The target is an antitoxin Xre/MbcA/ParS-like toxin-binding domain-containing protein from Pseudomonadota: MTENFAVQYSKVLKRATQVLGSREAAERWMAAPALGLERRRPIDMLSNAEDLEVLETFLGRIEYGVYH

The starting binder is a nanobody, numbered sequentially along its chain: QVQLQESGGGLVQPGSSLRLSCAASGFTFSDYSMHWVRQAPGKGPEWVSIILRSGGATNYATSVKGRFSISRDNPSKTLYLQMNSLRPEDSAVYYCARDRGGFYDSDNVLDAFDYRGQGTQVTVSS

The site is mostly helical. It offers hydrophobic surface at target Phe5, Ala6, Tyr9, Met30, Ala31 and Ile43, alongside polar Ser10 and charged residues such as Lys11, Lys14, Arg23, Glu27 and Arg41. All structures and outcomes here are computed predictions, not laboratory measurements. Each round makes one mutation in the parent sequence, the best binder so far.

Problem: What does Ser33→Ile in CDR1 do?

Solution: It is predicted to impair binding, so Ser33 stays. Neither version can be placed reliably on the target, leaving no contacts to explain the result.

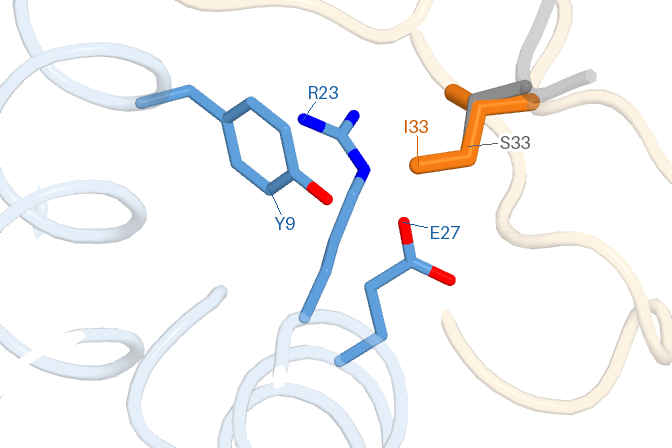
Ser33→Ile is shown with the old side chain in gray, the new one in orange, and target Tyr9, Arg23 and Glu27 in blue. Only one of the repeated predictions is pictured each time, with dashes for its possible hydrogen bonds; the text counts only contacts that most of the models share.

Problem: How does Ile50→Leu in CDR2 fare?

Solution: Predicted binding is about the same, and the parent sequence keeps Ile50. With either isomer, the nanobody's position remains uncertain.

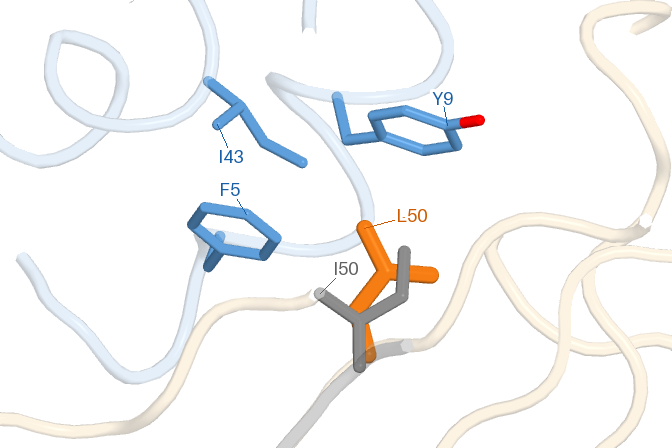
Ile50→Leu appears with target Phe5, Tyr9 and Ile43.

Problem: What follows from Gly55→Leu in CDR2?

Solution: This mutation is expected to enhance affinity and is carried forward. The nanobody now adopts a definite pose, with Leu55 resting against target Ala31 and Ala32. Glycine has no side chain, so leucine probably helps by covering these small hydrophobic residues.

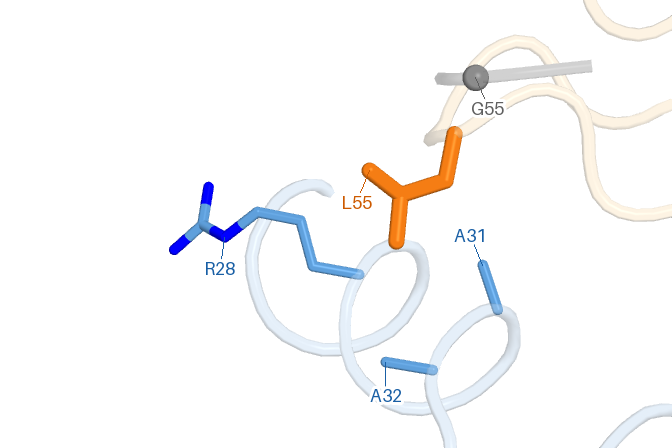
Gly55→Leu is shown with target Arg28, Ala31 and Ala32.

Problem: What is the effect of Tyr104→Phe in CDR3?

Solution: Expected affinity is essentially unchanged, and Tyr104 stays. Removing the hydroxyl costs a hydrogen bond to the backbone of target Ala6, while the ring gains contact with target Val7. Packing against target Ala6 and Ser10 survives, as does the backbone hydrogen bond to Ser10. The loss and gain may cancel.

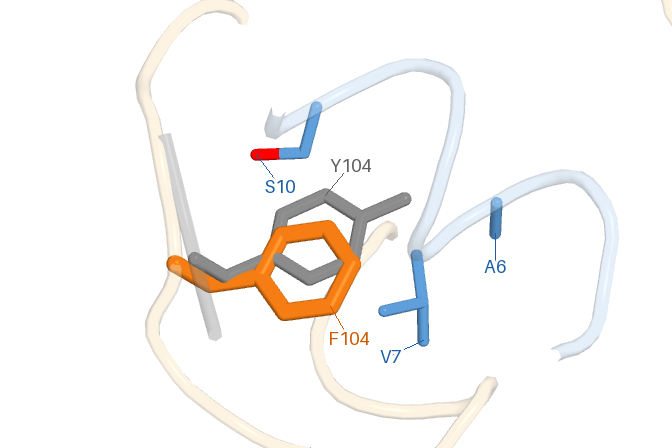
Tyr104→Phe appears with target Ala6, Val7 and Ser10.

Problem: What happens with Leu55→Ile in CDR2?

Solution: The swap is expected to reduce affinity and is dropped. Isoleucine touches target Ala31 but no longer Ala32. Binder Ser54 gains a hydrogen bond to target Glu27, yet other contacts go, including binder Leu52 against target Ala31. Branching nearer the backbone seems to fit this surface less well.

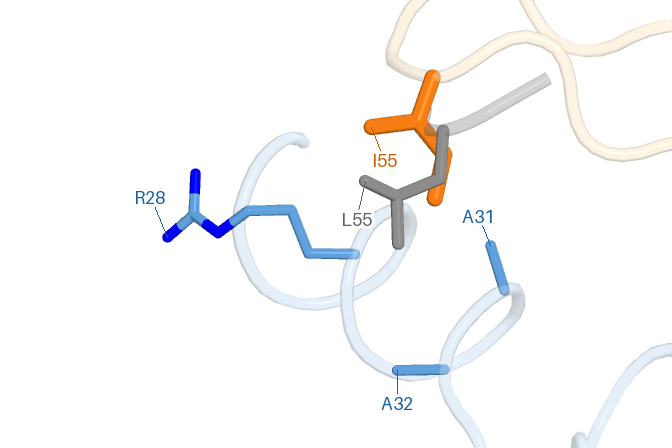
Leu55→Ile is drawn with target Arg28, Ala31 and Ala32.

Problem: How does Tyr104→Gln in CDR3 fare?

Solution: It is predicted to improve binding and enters the parent sequence. Glutamine still lies against target Ser10, but gives up tyrosine's hydrogen bonds and its packing with target Ala6. Binder Trp47 now meets that alanine, and binder Arg53 meets target Glu27.

Meanwhile, target Arg23 loses its salt bridge with binder Asp99 and its hydrogen bonds to the CDR3 backbone, and Asp99 ends up near the like charge of target Glu27. These mixed changes do not clearly explain the gain, though a flexible side chain may let the interface settle differently.

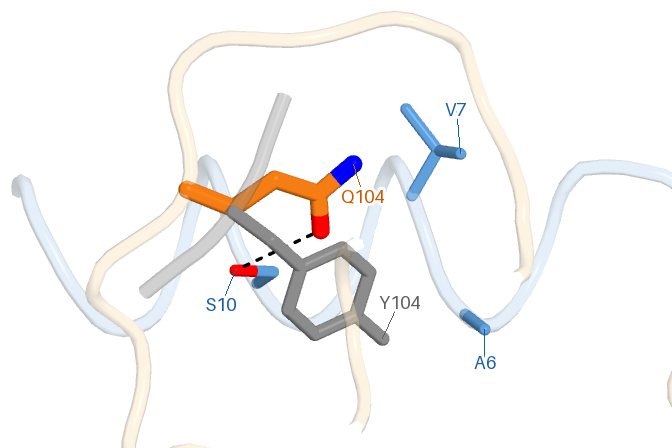
Tyr104→Gln is shown with target Ala6, Val7 and Ser10.

Problem: What does Thr58→Asp in CDR2 do?

Solution: Reduced affinity is expected, so Thr58 remains. Aspartate keeps the backbone hydrogen bond to target Arg41 and adds a salt bridge with it. However, binder Trp47 and Ala112 both lose contact with target Ala6. The new charge pair may be worth less than that hydrophobic packing.

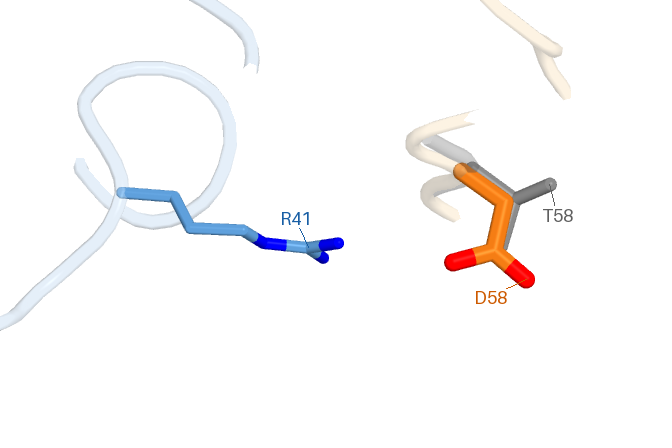
Thr58→Asp appears with target Arg41.

Problem: What comes of Gly101→Asn in CDR3?

Solution: This mutation is predicted to impair binding and is set aside. Glycine only grazes target Leu13 and Arg23, whereas asparagine rests against Arg23, and binder Asp99 is no longer close to target Glu27. Both changes look helpful, so the contacts do not explain the outcome.

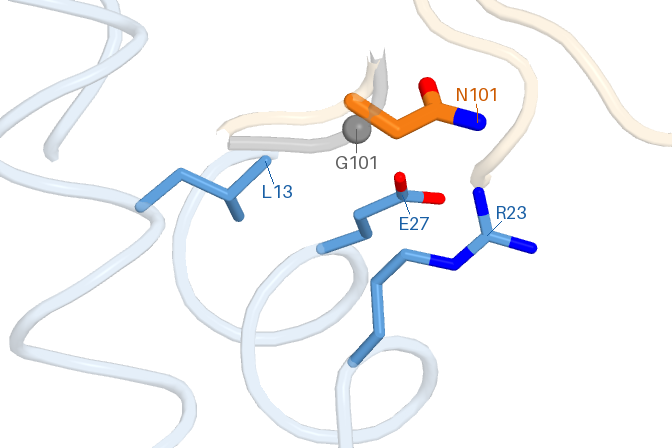
Gly101→Asn is drawn with target Leu13, Arg23 and Glu27.

Problem: What is the effect of Asp99→Ile in CDR3?

Solution: It is expected to reduce affinity, and Asp99 stays. Isoleucine removes the negative charge near target Glu27 and lies against target Tyr9, while binder Phe103 reaches target Leu13. Again, the contacts leave the result unexplained.

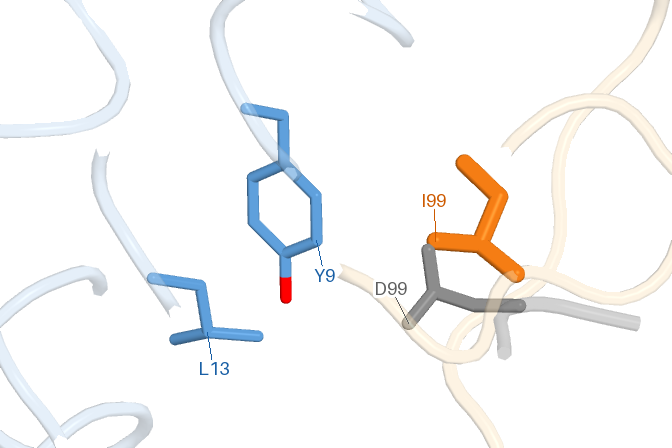
Asp99→Ile is shown with target Tyr9 and Leu13.

Problem: What happens with Leu52→Ile in CDR2?

Solution: Binding is predicted to improve, and Ile52 joins the parent sequence. The side chain keeps target Met30, Ala31 and Ile43 as partners and trades Tyr9 for Glu27. New packing appears around it: binder Tyr32, Arg53 and Leu55 meet target Arg23, Glu24 and Arg28, respectively. Since both isomers are hydrophobic, shape is the likely cause. The same swap has the opposite outcome at binder position 55, so branching must be judged locally.

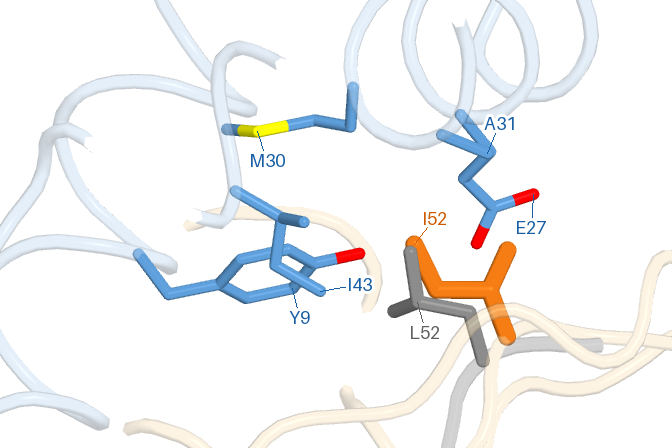
Leu52→Ile appears with target Tyr9, Glu27, Met30, Ala31 and Ile43.

Problem: How does Ser33→Asp in CDR1 fare?

Solution: It is expected to reduce affinity sharply, so serine stays. Serine hydrogen-bonds to target Glu27, whereas aspartate puts a like charge beside it. Aspartate does form a salt bridge with target Arg23, plus packing and a hydrogen bond with target Tyr9, but binder Tyr32 and Arg53 lose the contacts gained in the previous round. Replacing a hydrogen bond with repulsion probably contributes to the decline.

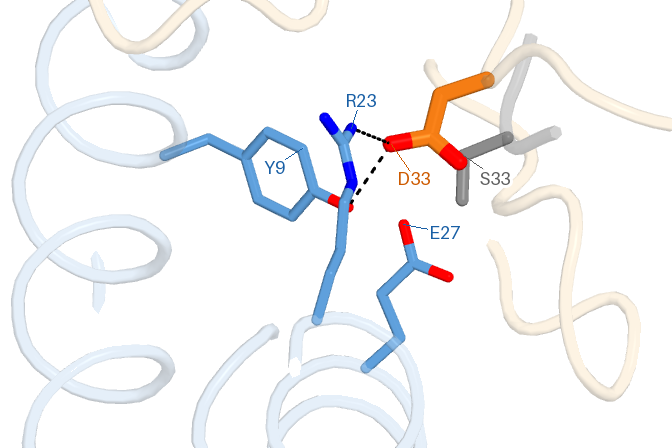
Ser33→Asp is drawn with target Tyr9, Arg23 and Glu27.

Problem: What follows from Asp99→Pro in CDR3?

Solution: Impaired binding is predicted, and the parent sequence stands. Proline removes the charge near target Glu27 and only brushes target Arg23, which gains hydrogen bonds to the neighboring binder backbone. Binder Tyr32 leaves that arginine, and the backbone of binder Phe103 loses its hydrogen bonds with target Ser10. The rigid proline ring may reshape the loop.

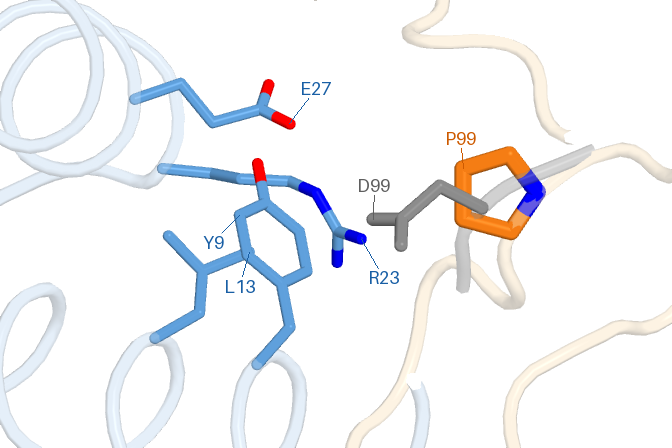
Asp99→Pro is shown with target Tyr9, Leu13, Arg23 and Glu27.

Problem: What does Gln104→Ser in CDR3 do?

Solution: It is predicted to impair binding severely and is discarded. In the current parent sequence, glutamine lies against target Lys14, while serine hardly reaches target Ser10 and Lys11. Despite a new salt bridge between binder Arg53 and target Glu24, binder Tyr32, Ser33 and Ile52 lose their respective contacts with target Arg23, Glu27 and Ala31. Serine may be too short to support the pose.

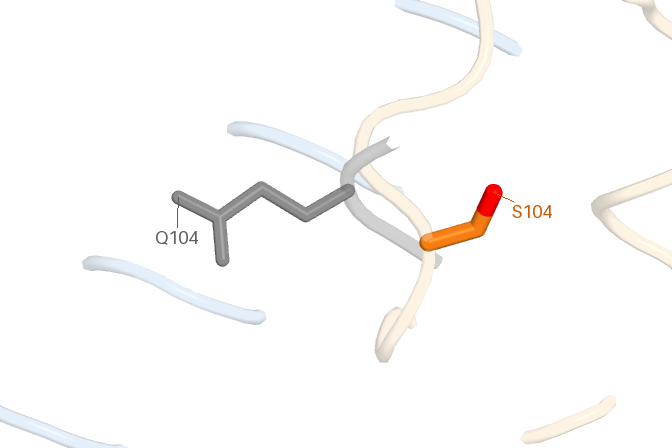
Gln104→Ser is shown with the old binder overlaid on the new pose and no target residue near enough to draw.

Problem: What comes of Ser33→Leu in CDR1?

Solution: A large reduction in affinity is expected, so Ser33 is retained. Leucine's side chain cannot hydrogen-bond to target Glu27, and the nanobody no longer has a reliable placement. Together with the isoleucine and aspartate results, this suggests a need for a small, neutral, polar residue.

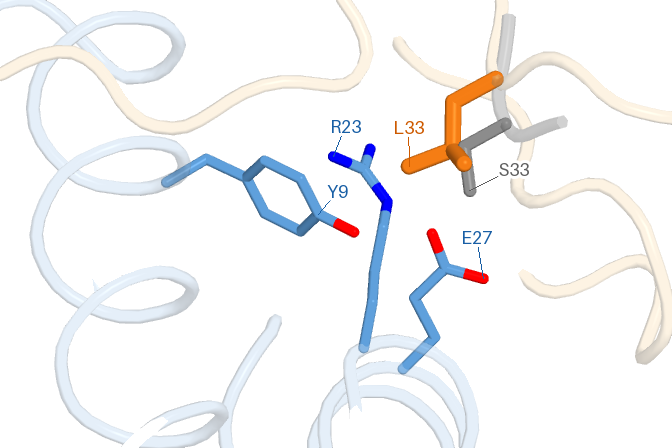
Ser33→Leu appears with target Tyr9, Arg23 and Glu27.

Problem: What is the effect of Gly101→Asp in CDR3?

Solution: The mutation is predicted to impair binding greatly and is not kept. Glycine skims target Leu13, Thr17 and Arg23. Aspartate makes a backbone hydrogen bond to that arginine, and binder Phe103 gains packing. However, binder Tyr32, Ser33 and Ile52 lose their respective contacts with target Arg23, Glu27 and Met30. CDR3 seems to gain at the other loops' expense.

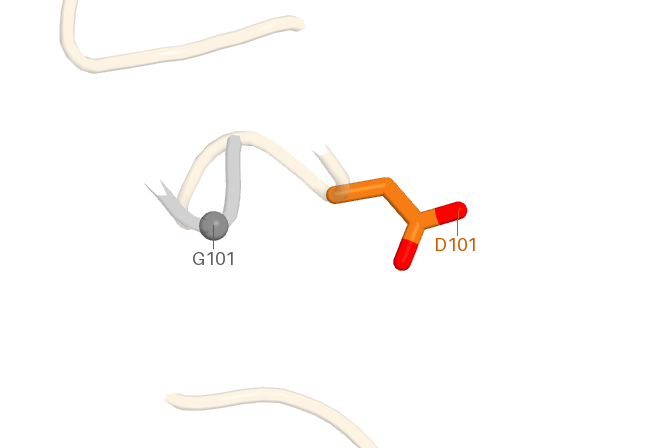
Gly101→Asp is shown with the old binder superimposed on the new pose and no target residue within drawing range.

Problem: How does Gly101→Asn fare now that the parent sequence carries Ile52?

Solution: This time it is expected to reduce affinity steeply, and glycine stays. Asparagine again rests against target Arg23, and the backbone of binder Gln104 gains a hydrogen bond to target Ser10. Yet binder Tyr32, Ser33 and Ile52 lose the same contacts as with Gln104→Ser. Every replacement tried here suggests that the loop relies on glycine's small size or backbone freedom.

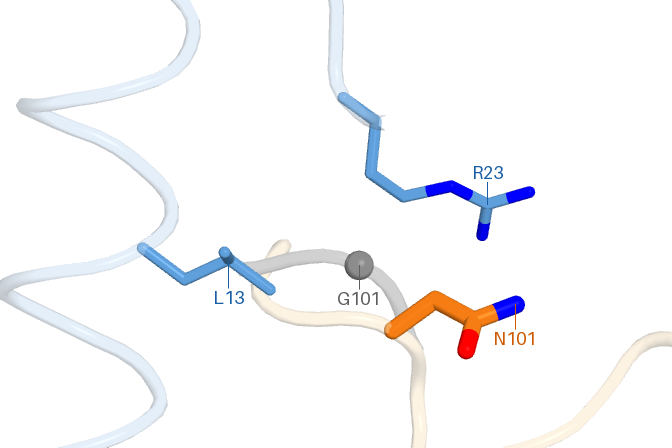
Gly101→Asn is drawn with target Leu13 and Arg23.

Problem: What happens with Gln104→Phe in CDR3?

Solution: Strongly impaired binding is predicted, so glutamine remains. The ring lies against target Val7 and Ser10 instead of Lys14. Some contacts form elsewhere, but binder Tyr32, Ser33 and Ile52 again lose their links to target Arg23, Glu27 and Ala31. An aromatic ring here may favor a pose that suits CDR1 and CDR2 less well.

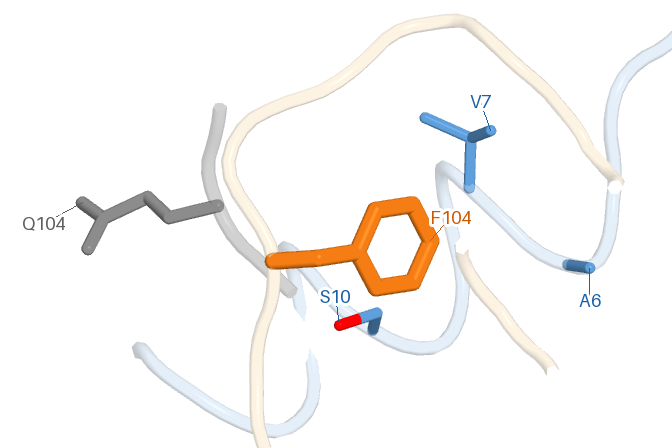
Gln104→Phe appears with target Ala6, Val7 and Ser10, with the old binder overlaid on the new pose.

The best design combines Gly55→Leu, Tyr104→Gln and Leu52→Ile: QVQLQESGGGLVQPGSSLRLSCAASGFTFSDYSMHWVRQAPGKGPEWVSIIIRSLGATNYATSVKGRFSISRDNPSKTLYLQMNSLRPEDSAVYYCARDRGGFQDSDNVLDAFDYRGQGTQVTVSS

It is predicted to bind far better than the starting nanobody, with moderate confidence in the modelled interface.

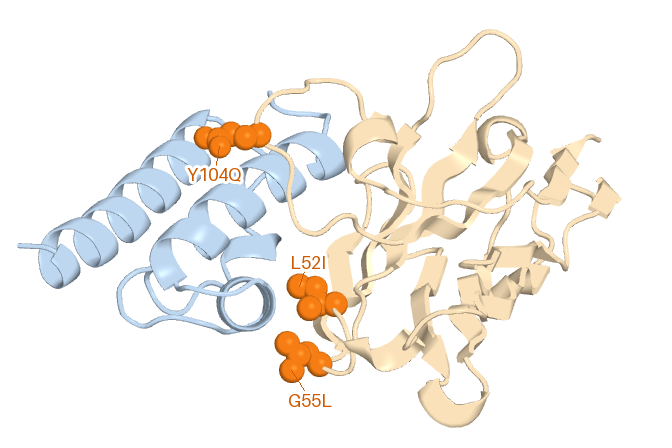
The whole final complex shows the target in pale blue, the binder in pale orange and the side chains that differ from the start as orange spheres.

Against this target, the predictions favor a hydrophobic face built around CDR2. Binder Trp47 and Ile50 together cover target Phe5, Ala6 and Tyr9. Isoleucine suits binder position 52, against target Glu27, Met30, Ala31 and Ile43, while leucine suits position 55, which ends up against target Arg28. Polar contacts surround this face: binder Arg53 and Asp107 form salt bridges with target Glu27 and Lys11, binder Asn59 hydrogen-bonds to target Asp44 and the Ile43 backbone, and the backbones of binder Thr58 and Phe103 engage target Arg41 and Ser10.

In the binder's other loops, the predictions favor a small hydroxyl side chain at 33 for target Glu27, glycine at 101, and a long, flexible, polar residue at 104 beside target Lys14. Aspartate is preferred at 99 over isoleucine or proline, despite the nearby like charge. They disfavor bulk or negative charge at 33, added side chains at 101, serine or an aromatic ring at 104, and new salt bridges that come at the cost of existing packing.